The target was the Tyr recombinase domain of the XerD-like tyrosine recombinase from Streptococcus mutans serotype c.

Target sequence: PLLTPAYQEVDLSVLYRKIGDSKGQLIALLIVELGLSPSEIIQLKWENIALEFQVLTIVNEKVMRILEIPQLLLPYLEGEHKAVYLFDNKGEAYSRQWLFQKLNYYLASVDLSQMTAQKLREQYIIKEKNKGTAILDLTRKLGLKSPVTLEKYFKN

Starting minibinder, 89 residues: MRKRIFPKFFISLGDIINEQFGDLDKDQQESIVDNIKELLAALRSGDLEEAQKYIDKIAFDLDDEIREELKEAFRKLVEELREDAEASS

In silico complex, binder last:
Amino acid sequence: PLLTPAYQEVDLSVLYRKIGDSKGQLIALLIVELGLSPSEIIQLKWENIALEFQVLTIVNEKVMRILEIPQLLLPYLEGEHKAVYLFDNKGEAYSRQWLFQKLNYYLASVDLSQMTAQKLREQYIIKEKNKGTAILDLTRKLGLKSPVTLEKYFKN
Amino acid sequence: MRKRIFPKFFISLGDIINEQFGDLDKDQQESIVDNIKELLAALRSGDLEEAQKYIDKIAFDLDDEIREELKEAFRKLVEELREDAEASS
């Protein structure tokens, strides 16, 4: 019910079809459900994830936040956790380039070649706003220091 | 219902800590992150005395106002857990 329809939810229902074991799908879901940046995703460690409490912790530069893990992500995070990183490269984090390659390959495979990490993060923002999340709460959920970059989504 | 008690607490914890987190030095930031991990372990085992210990350690690095917010959030957690246990018995 916003006066500016330019920021609308896109049909991303295909992302929720658990078909096969795809790192790109999990990357996409982490962005669209939690608003994580590519840098945050490649740095996410299993020690930062507390499934029993359904929360995870993100520390980014000088900002920290704790996010609730949506129920539909839990099956992707269950199981053994002997690796350091969620996306573990022999004990080290992967590069952002690796993440974009995995994400873009997956998105193309489900006919979403037009989507990017940035557009998926915008979808997270739009969904949160449409649920009634206040701009300052969303600023905190995204780990931003100010709401300035979000203001365009909240215009009337 | 019981599962929402902990996410609610941890989200509040993160928000409170972040009021000052960026102003702390690197060692203090690392200490807080480590103490959160220990707090998680204590709560996982149900050891509220141990959990209080790590709340106090986190609070040590925070300004008085923020420290009081943190202690109040933990107090609310303990009260909610006590109420939930009574409703379930």

All structures and binding effects described here were computed, not measured.

## K3A

The binder substitution K3A ranked about level with the starting design. Position 3 lay in the loop before the binder's first helix, and neither lysine nor alanine made lasting contact with the target there. The long, positively charged side chain appeared dispensable, and the starting design remained the parent sequence.

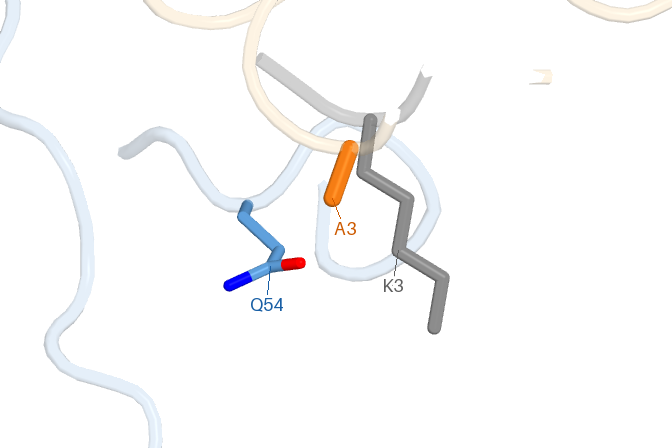
K3A near target Q54, with the old side chain in gray, the new one in orange and the target residue in blue. The close-ups each come from a single predicted structure, whose polar contacts are dashed; the text follows the consensus of the predictions, so the two can differ.

## V33M

The V33M mutant was predicted to bind more tightly than the parent sequence. From the binder's second helix, valine had only grazed target V59, whereas methionine packed against it. Methionine is longer and more flexible, so it probably helped by reaching a hydrophobic surface that was nearly out of range for valine. The gain came even though binder I36 lost its contact with target M64. V33M was carried forward into the parent sequence.

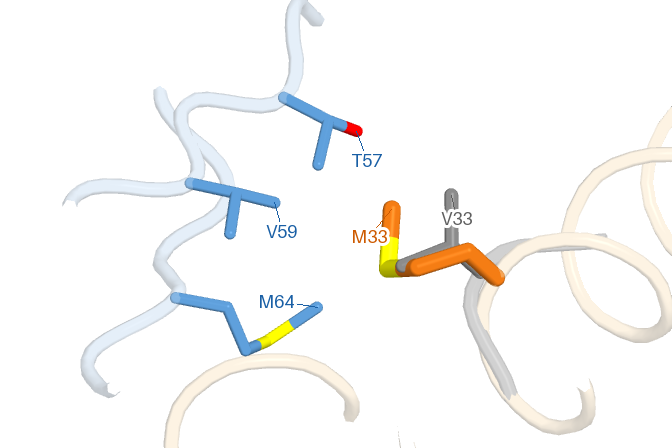
V33M with target T57, V59 and M64.

## K37A

With K37A, the modelled interaction was essentially unchanged. Binder K37, in the second helix, had formed a salt bridge with target E47, and alanine had no persistent partner on the target. Charge pairs can be worth little overall because both groups also interact well with water, which may have been the case here. The parent sequence kept K37.

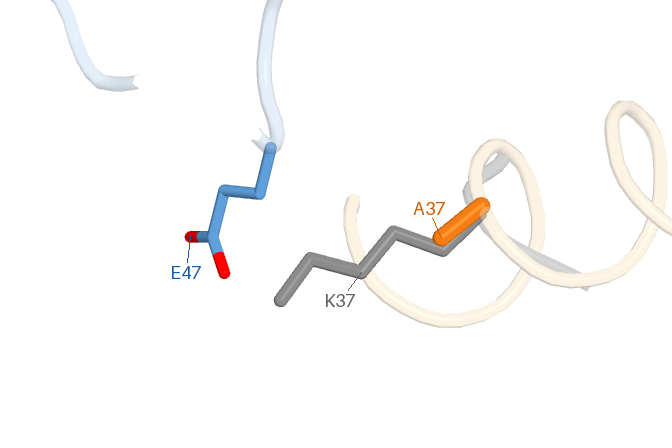
K37A with target E47.

## F10A

The F10A mutant was expected to be a weaker binder than the parent sequence. The phenylalanine, in the binder's first helix, had rested against target F53, V55 and I66, while alanine reached only V55. Elsewhere, binder M33 picked up target T57 and binder L40 lost target A50. The likeliest reason for the drop was that a methyl group could not cover the hydrophobic patch spanned by the ring. F10 was retained.

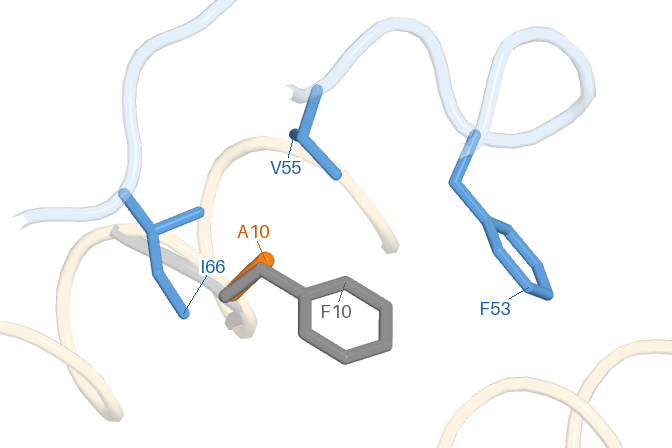
F10A with target F53, V55 and I66.

## F21P

F21P scored far below the parent sequence. Binder F21, in the first helix, had lain against target V59, K62, V63 and M64, and proline held none of these contacts. The backbone hydrogen bond between binder G22 and target K62 also disappeared. New contacts formed from binder L13 to target I66 and from binder M33 to target T57, along with a salt bridge from binder D23 to target K145, but they did not compensate.

Proline lacks a backbone NH and tends to distort helices, so the substitution may have disturbed the local backbone as well as removing the aromatic ring. It was discarded.

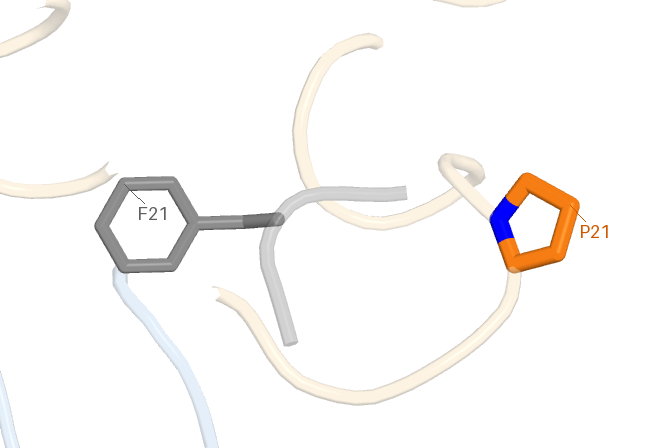
F21P, with the old binder laid onto the new pose and no target residue near enough to draw.

## I17Q

The modelled interaction got weaker with I17Q. Isoleucine in the binder's first helix had packed against target M64. Glutamine still did so and added a hydrogen bond to that residue's backbone, while binder I36 regained its own contact with M64.

The contacts alone therefore did not explain the decline. One possibility was that the hydrogen bond failed to repay the cost of stripping water from a polar amide, making isoleucine the better neighbour for a methionine. The parent sequence kept I17.

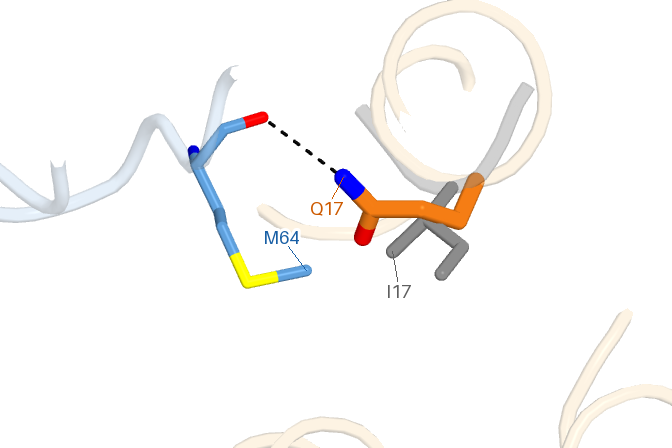
I17Q with target M64.

## R4K

The R4K mutant scored about the same as the parent sequence. In the binder's N-terminal loop, lysine reproduced both the packing and the salt bridge that arginine had made with target E68, suggesting that either positive side chain suited this acidic partner. Binder F21 lost its contact with target V59, with no evident net cost. The substitution was not adopted.

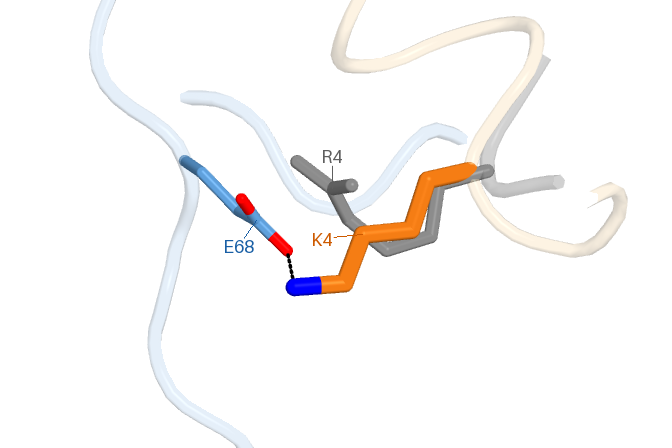
R4K with target E68.

## D15W

D15W was predicted to bind about as tightly as the parent sequence. Aspartate in the binder's first helix had packed against target R140 and formed a salt bridge with it. Tryptophan kept the packing without the charge pair. Aromatic rings can lie favorably against arginine, so one interaction may have replaced the other, or the position may simply have mattered little. D15 stayed.

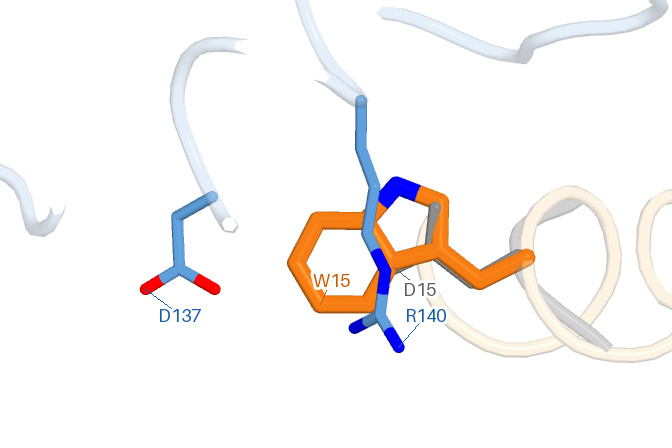
D15W with target D137 and R140.

## R44K

R44K left the ranking much as it was. Arginine in the binder's second helix had touched target E52 and F53 and formed a salt bridge with E52. Lysine stayed against both residues but, despite its positive charge, did not make the bridge. As at binder position 37, a charge pair seemed to contribute little, and the parent sequence was unchanged.

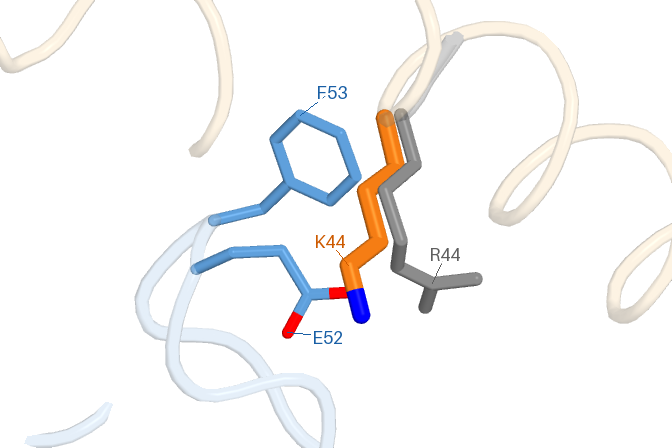
R44K with target E52 and F53.

## F6L

The F6L mutant was predicted to bind more weakly than the parent sequence. Both side chains contacted target F53 from the binder's first helix, so no lost partner accounted for the result. The difference may have lain in the quality of the packing, since a flat aromatic ring can meet another phenylalanine in ways that branched leucine cannot. F6 was kept.

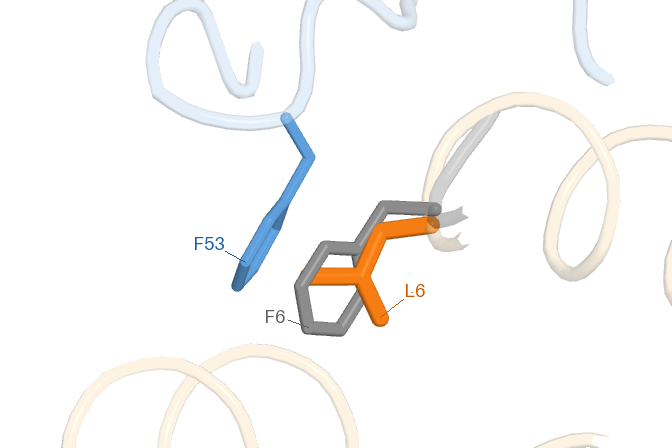
F6L with target F53.

## F21W

F21W ranked higher than the parent sequence. Tryptophan preserved the contacts that phenylalanine had made from the first helix to target V59, K62, V63 and M64, and added a hydrogen bond to the backbone of target N60. The backbone hydrogen bond between binder G22 and target K62 was lost.

The indole ring offers a broad hydrophobic face together with an NH donor, which probably suited a site where nonpolar side chains adjoined the backbone of a target loop. F21W was carried forward, joining V33M in the parent sequence.

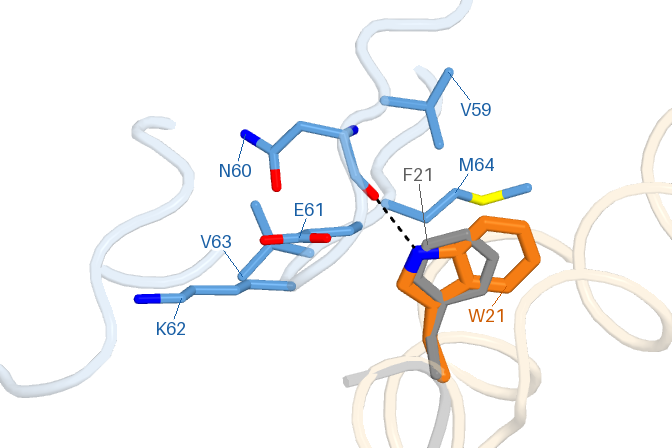
F21W with target V59, N60, E61, K62, V63 and M64.

## G14Y

The G14Y mutant was expected to be a much weaker binder than the parent sequence. Glycine in the binder's first helix had only brushed target M64 and I66. Tyrosine packed against both and against target T57, while binder I11 gained target I66 and binder L40 lost target A50.

Added contacts did not by themselves explain so large a fall. The helix plausibly ran close to the target's strands here, leaving no room for a bulky ring unless the rest of the interface shifted. The parent sequence retained G14.

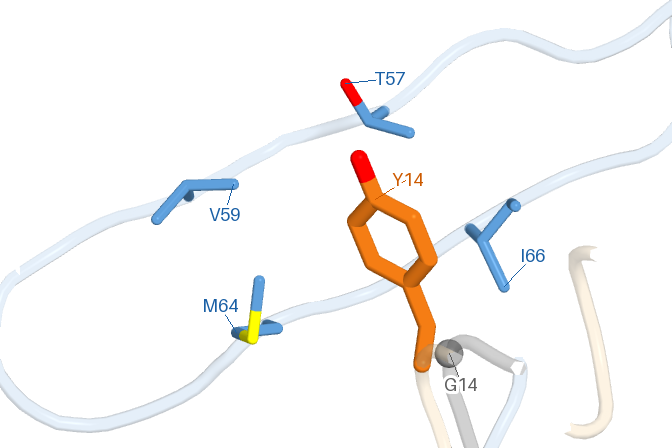
G14Y with target T57, V59, M64 and I66.

## R44Q

R44Q scored on a par with the parent sequence. In that parent, binder R44 packed against target E52 and formed a salt bridge with it. Neutral glutamine gave up the bridge and touched both E52 and target F53. Together with R44K, this suggested that the second helix needed neither the bridge nor a positive charge at this position. R44 was left in place.

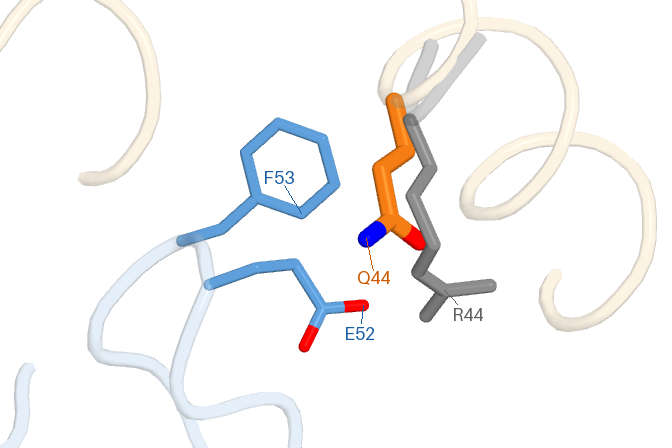
R44Q with target E52 and F53.

## G22E

Predicted binding stayed about the same with G22E. Glycine in the binder's first helix had made only glancing contact with target E61 and K62. Glutamate packed against K62 and formed salt bridges with it and with target K145, while binder I17 lost its contact with target M64. The new charge pairs may have been offset by that loss, or may have been worth little in water. The substitution was not carried forward.

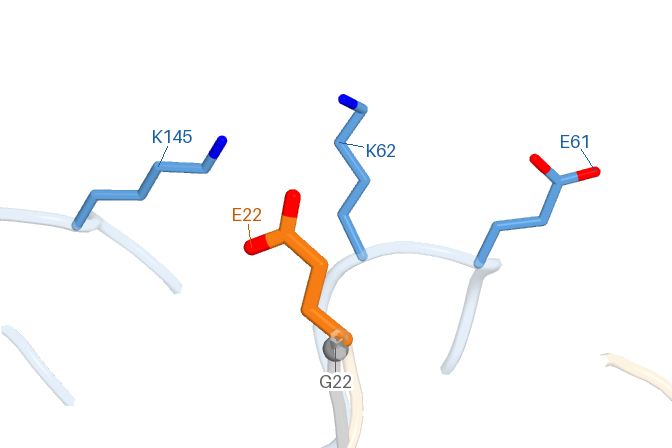
G22E with target E61, K62 and K145.

## G22D

The G22D mutant ranked alongside the parent sequence. Where glycine had scarcely met the target, aspartate packed against target K62 and formed a salt bridge with target K145 alone. No contact was lost elsewhere this time, which favored the view that pairing an acid with these lysines brought little net benefit. The binder kept G22.

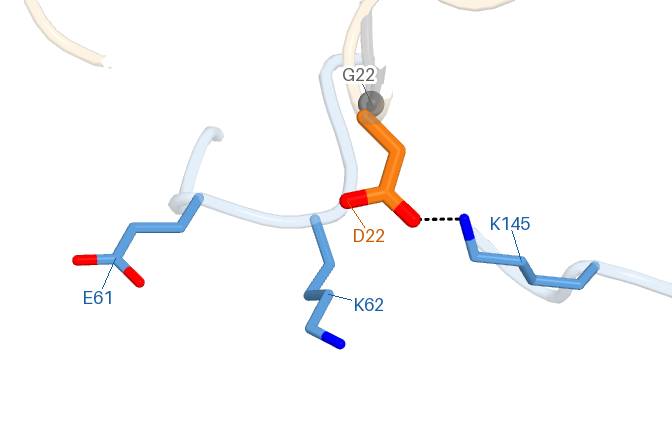
G22D with target E61, K62 and K145.

## P7V

With P7V, the modelled interaction got neither clearly stronger nor weaker. Proline, early in the binder's first helix, had rested against target E68. Valine kept that contact and also reached target V55, but binder F10 lost target I66 and binder R44 no longer packed against target E52. Packing seemed to have been redistributed without improving, and P7 remained.

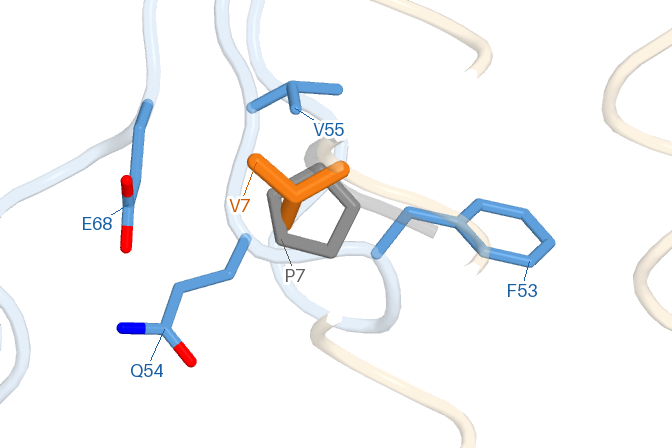
P7V with target F53, Q54, V55 and E68.

## L40F

L40F was expected to bind about as well as the parent sequence. Leucine in the binder's second helix had contacted target A50 and F53, and phenylalanine extended this to target V55. Either hydrophobic side chain appeared adequate for the patch, with no clear reward for the larger one. The substitution was not kept.

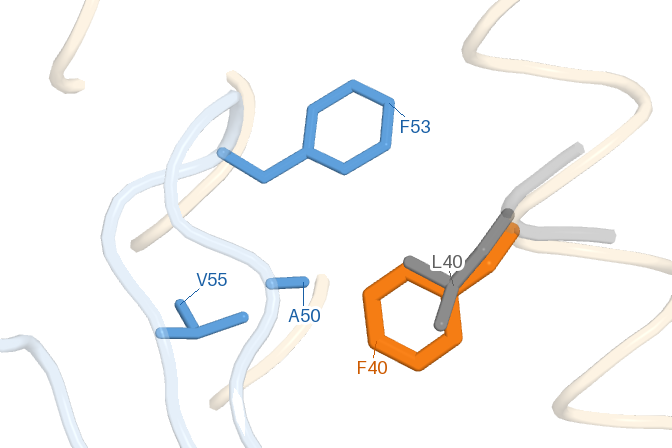
L40F with target A50, F53 and V55.

## The design and its interface

The best design carried V33M and F21W. It ranked higher than the starting design, and its interface was predicted with confidence.

Final sequence: MRKRIFPKFFISLGDIINEQWGDLDKDQQESIMDNIKELLAALRSGDLEEAQKYIDKIAFDLDDEIREELKEAFRKLVEELREDAEASS

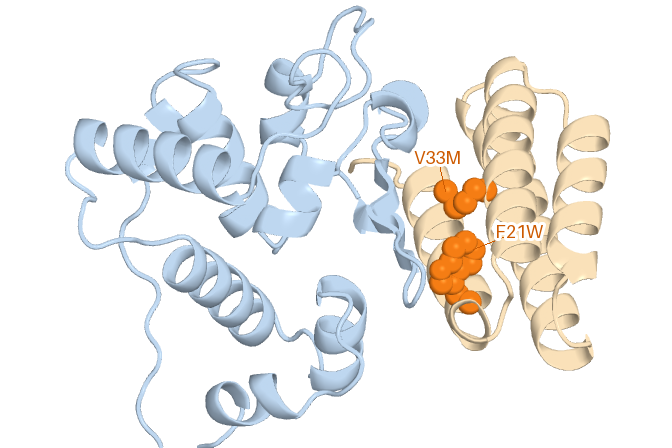
The whole final complex, with the target in pale blue, the binder in pale orange and the side chains that differ from the start as orange spheres.

The predictions favored a binder that covered two hydrophobic areas of the target. Around target F53, V55 and I66, they preferred aromatic rings at binder positions 6 and 10, supported by L43 and by either leucine or phenylalanine at 40. Around target V59 through M64, they preferred tryptophan at binder position 21, for its packing and likely its backbone hydrogen bond, with a long hydrophobic methionine at 33 and nonpolar isoleucine at 17. Binder N18 also hydrogen-bonded to the backbone of target M64, although its importance was not tested.

Charged contacts appeared more negotiable. Lysine served as well as arginine at binder position 4, and neither removing a salt bridge at 15, 37 or 44 nor adding charge pairs at 22 made a clear difference to predicted binding. The predictions argued against smaller aliphatic replacements for the rings at 6 and 10, a polar amide at 17 and, most strongly, proline at 21 or a bulky residue such as tyrosine in place of glycine at 14.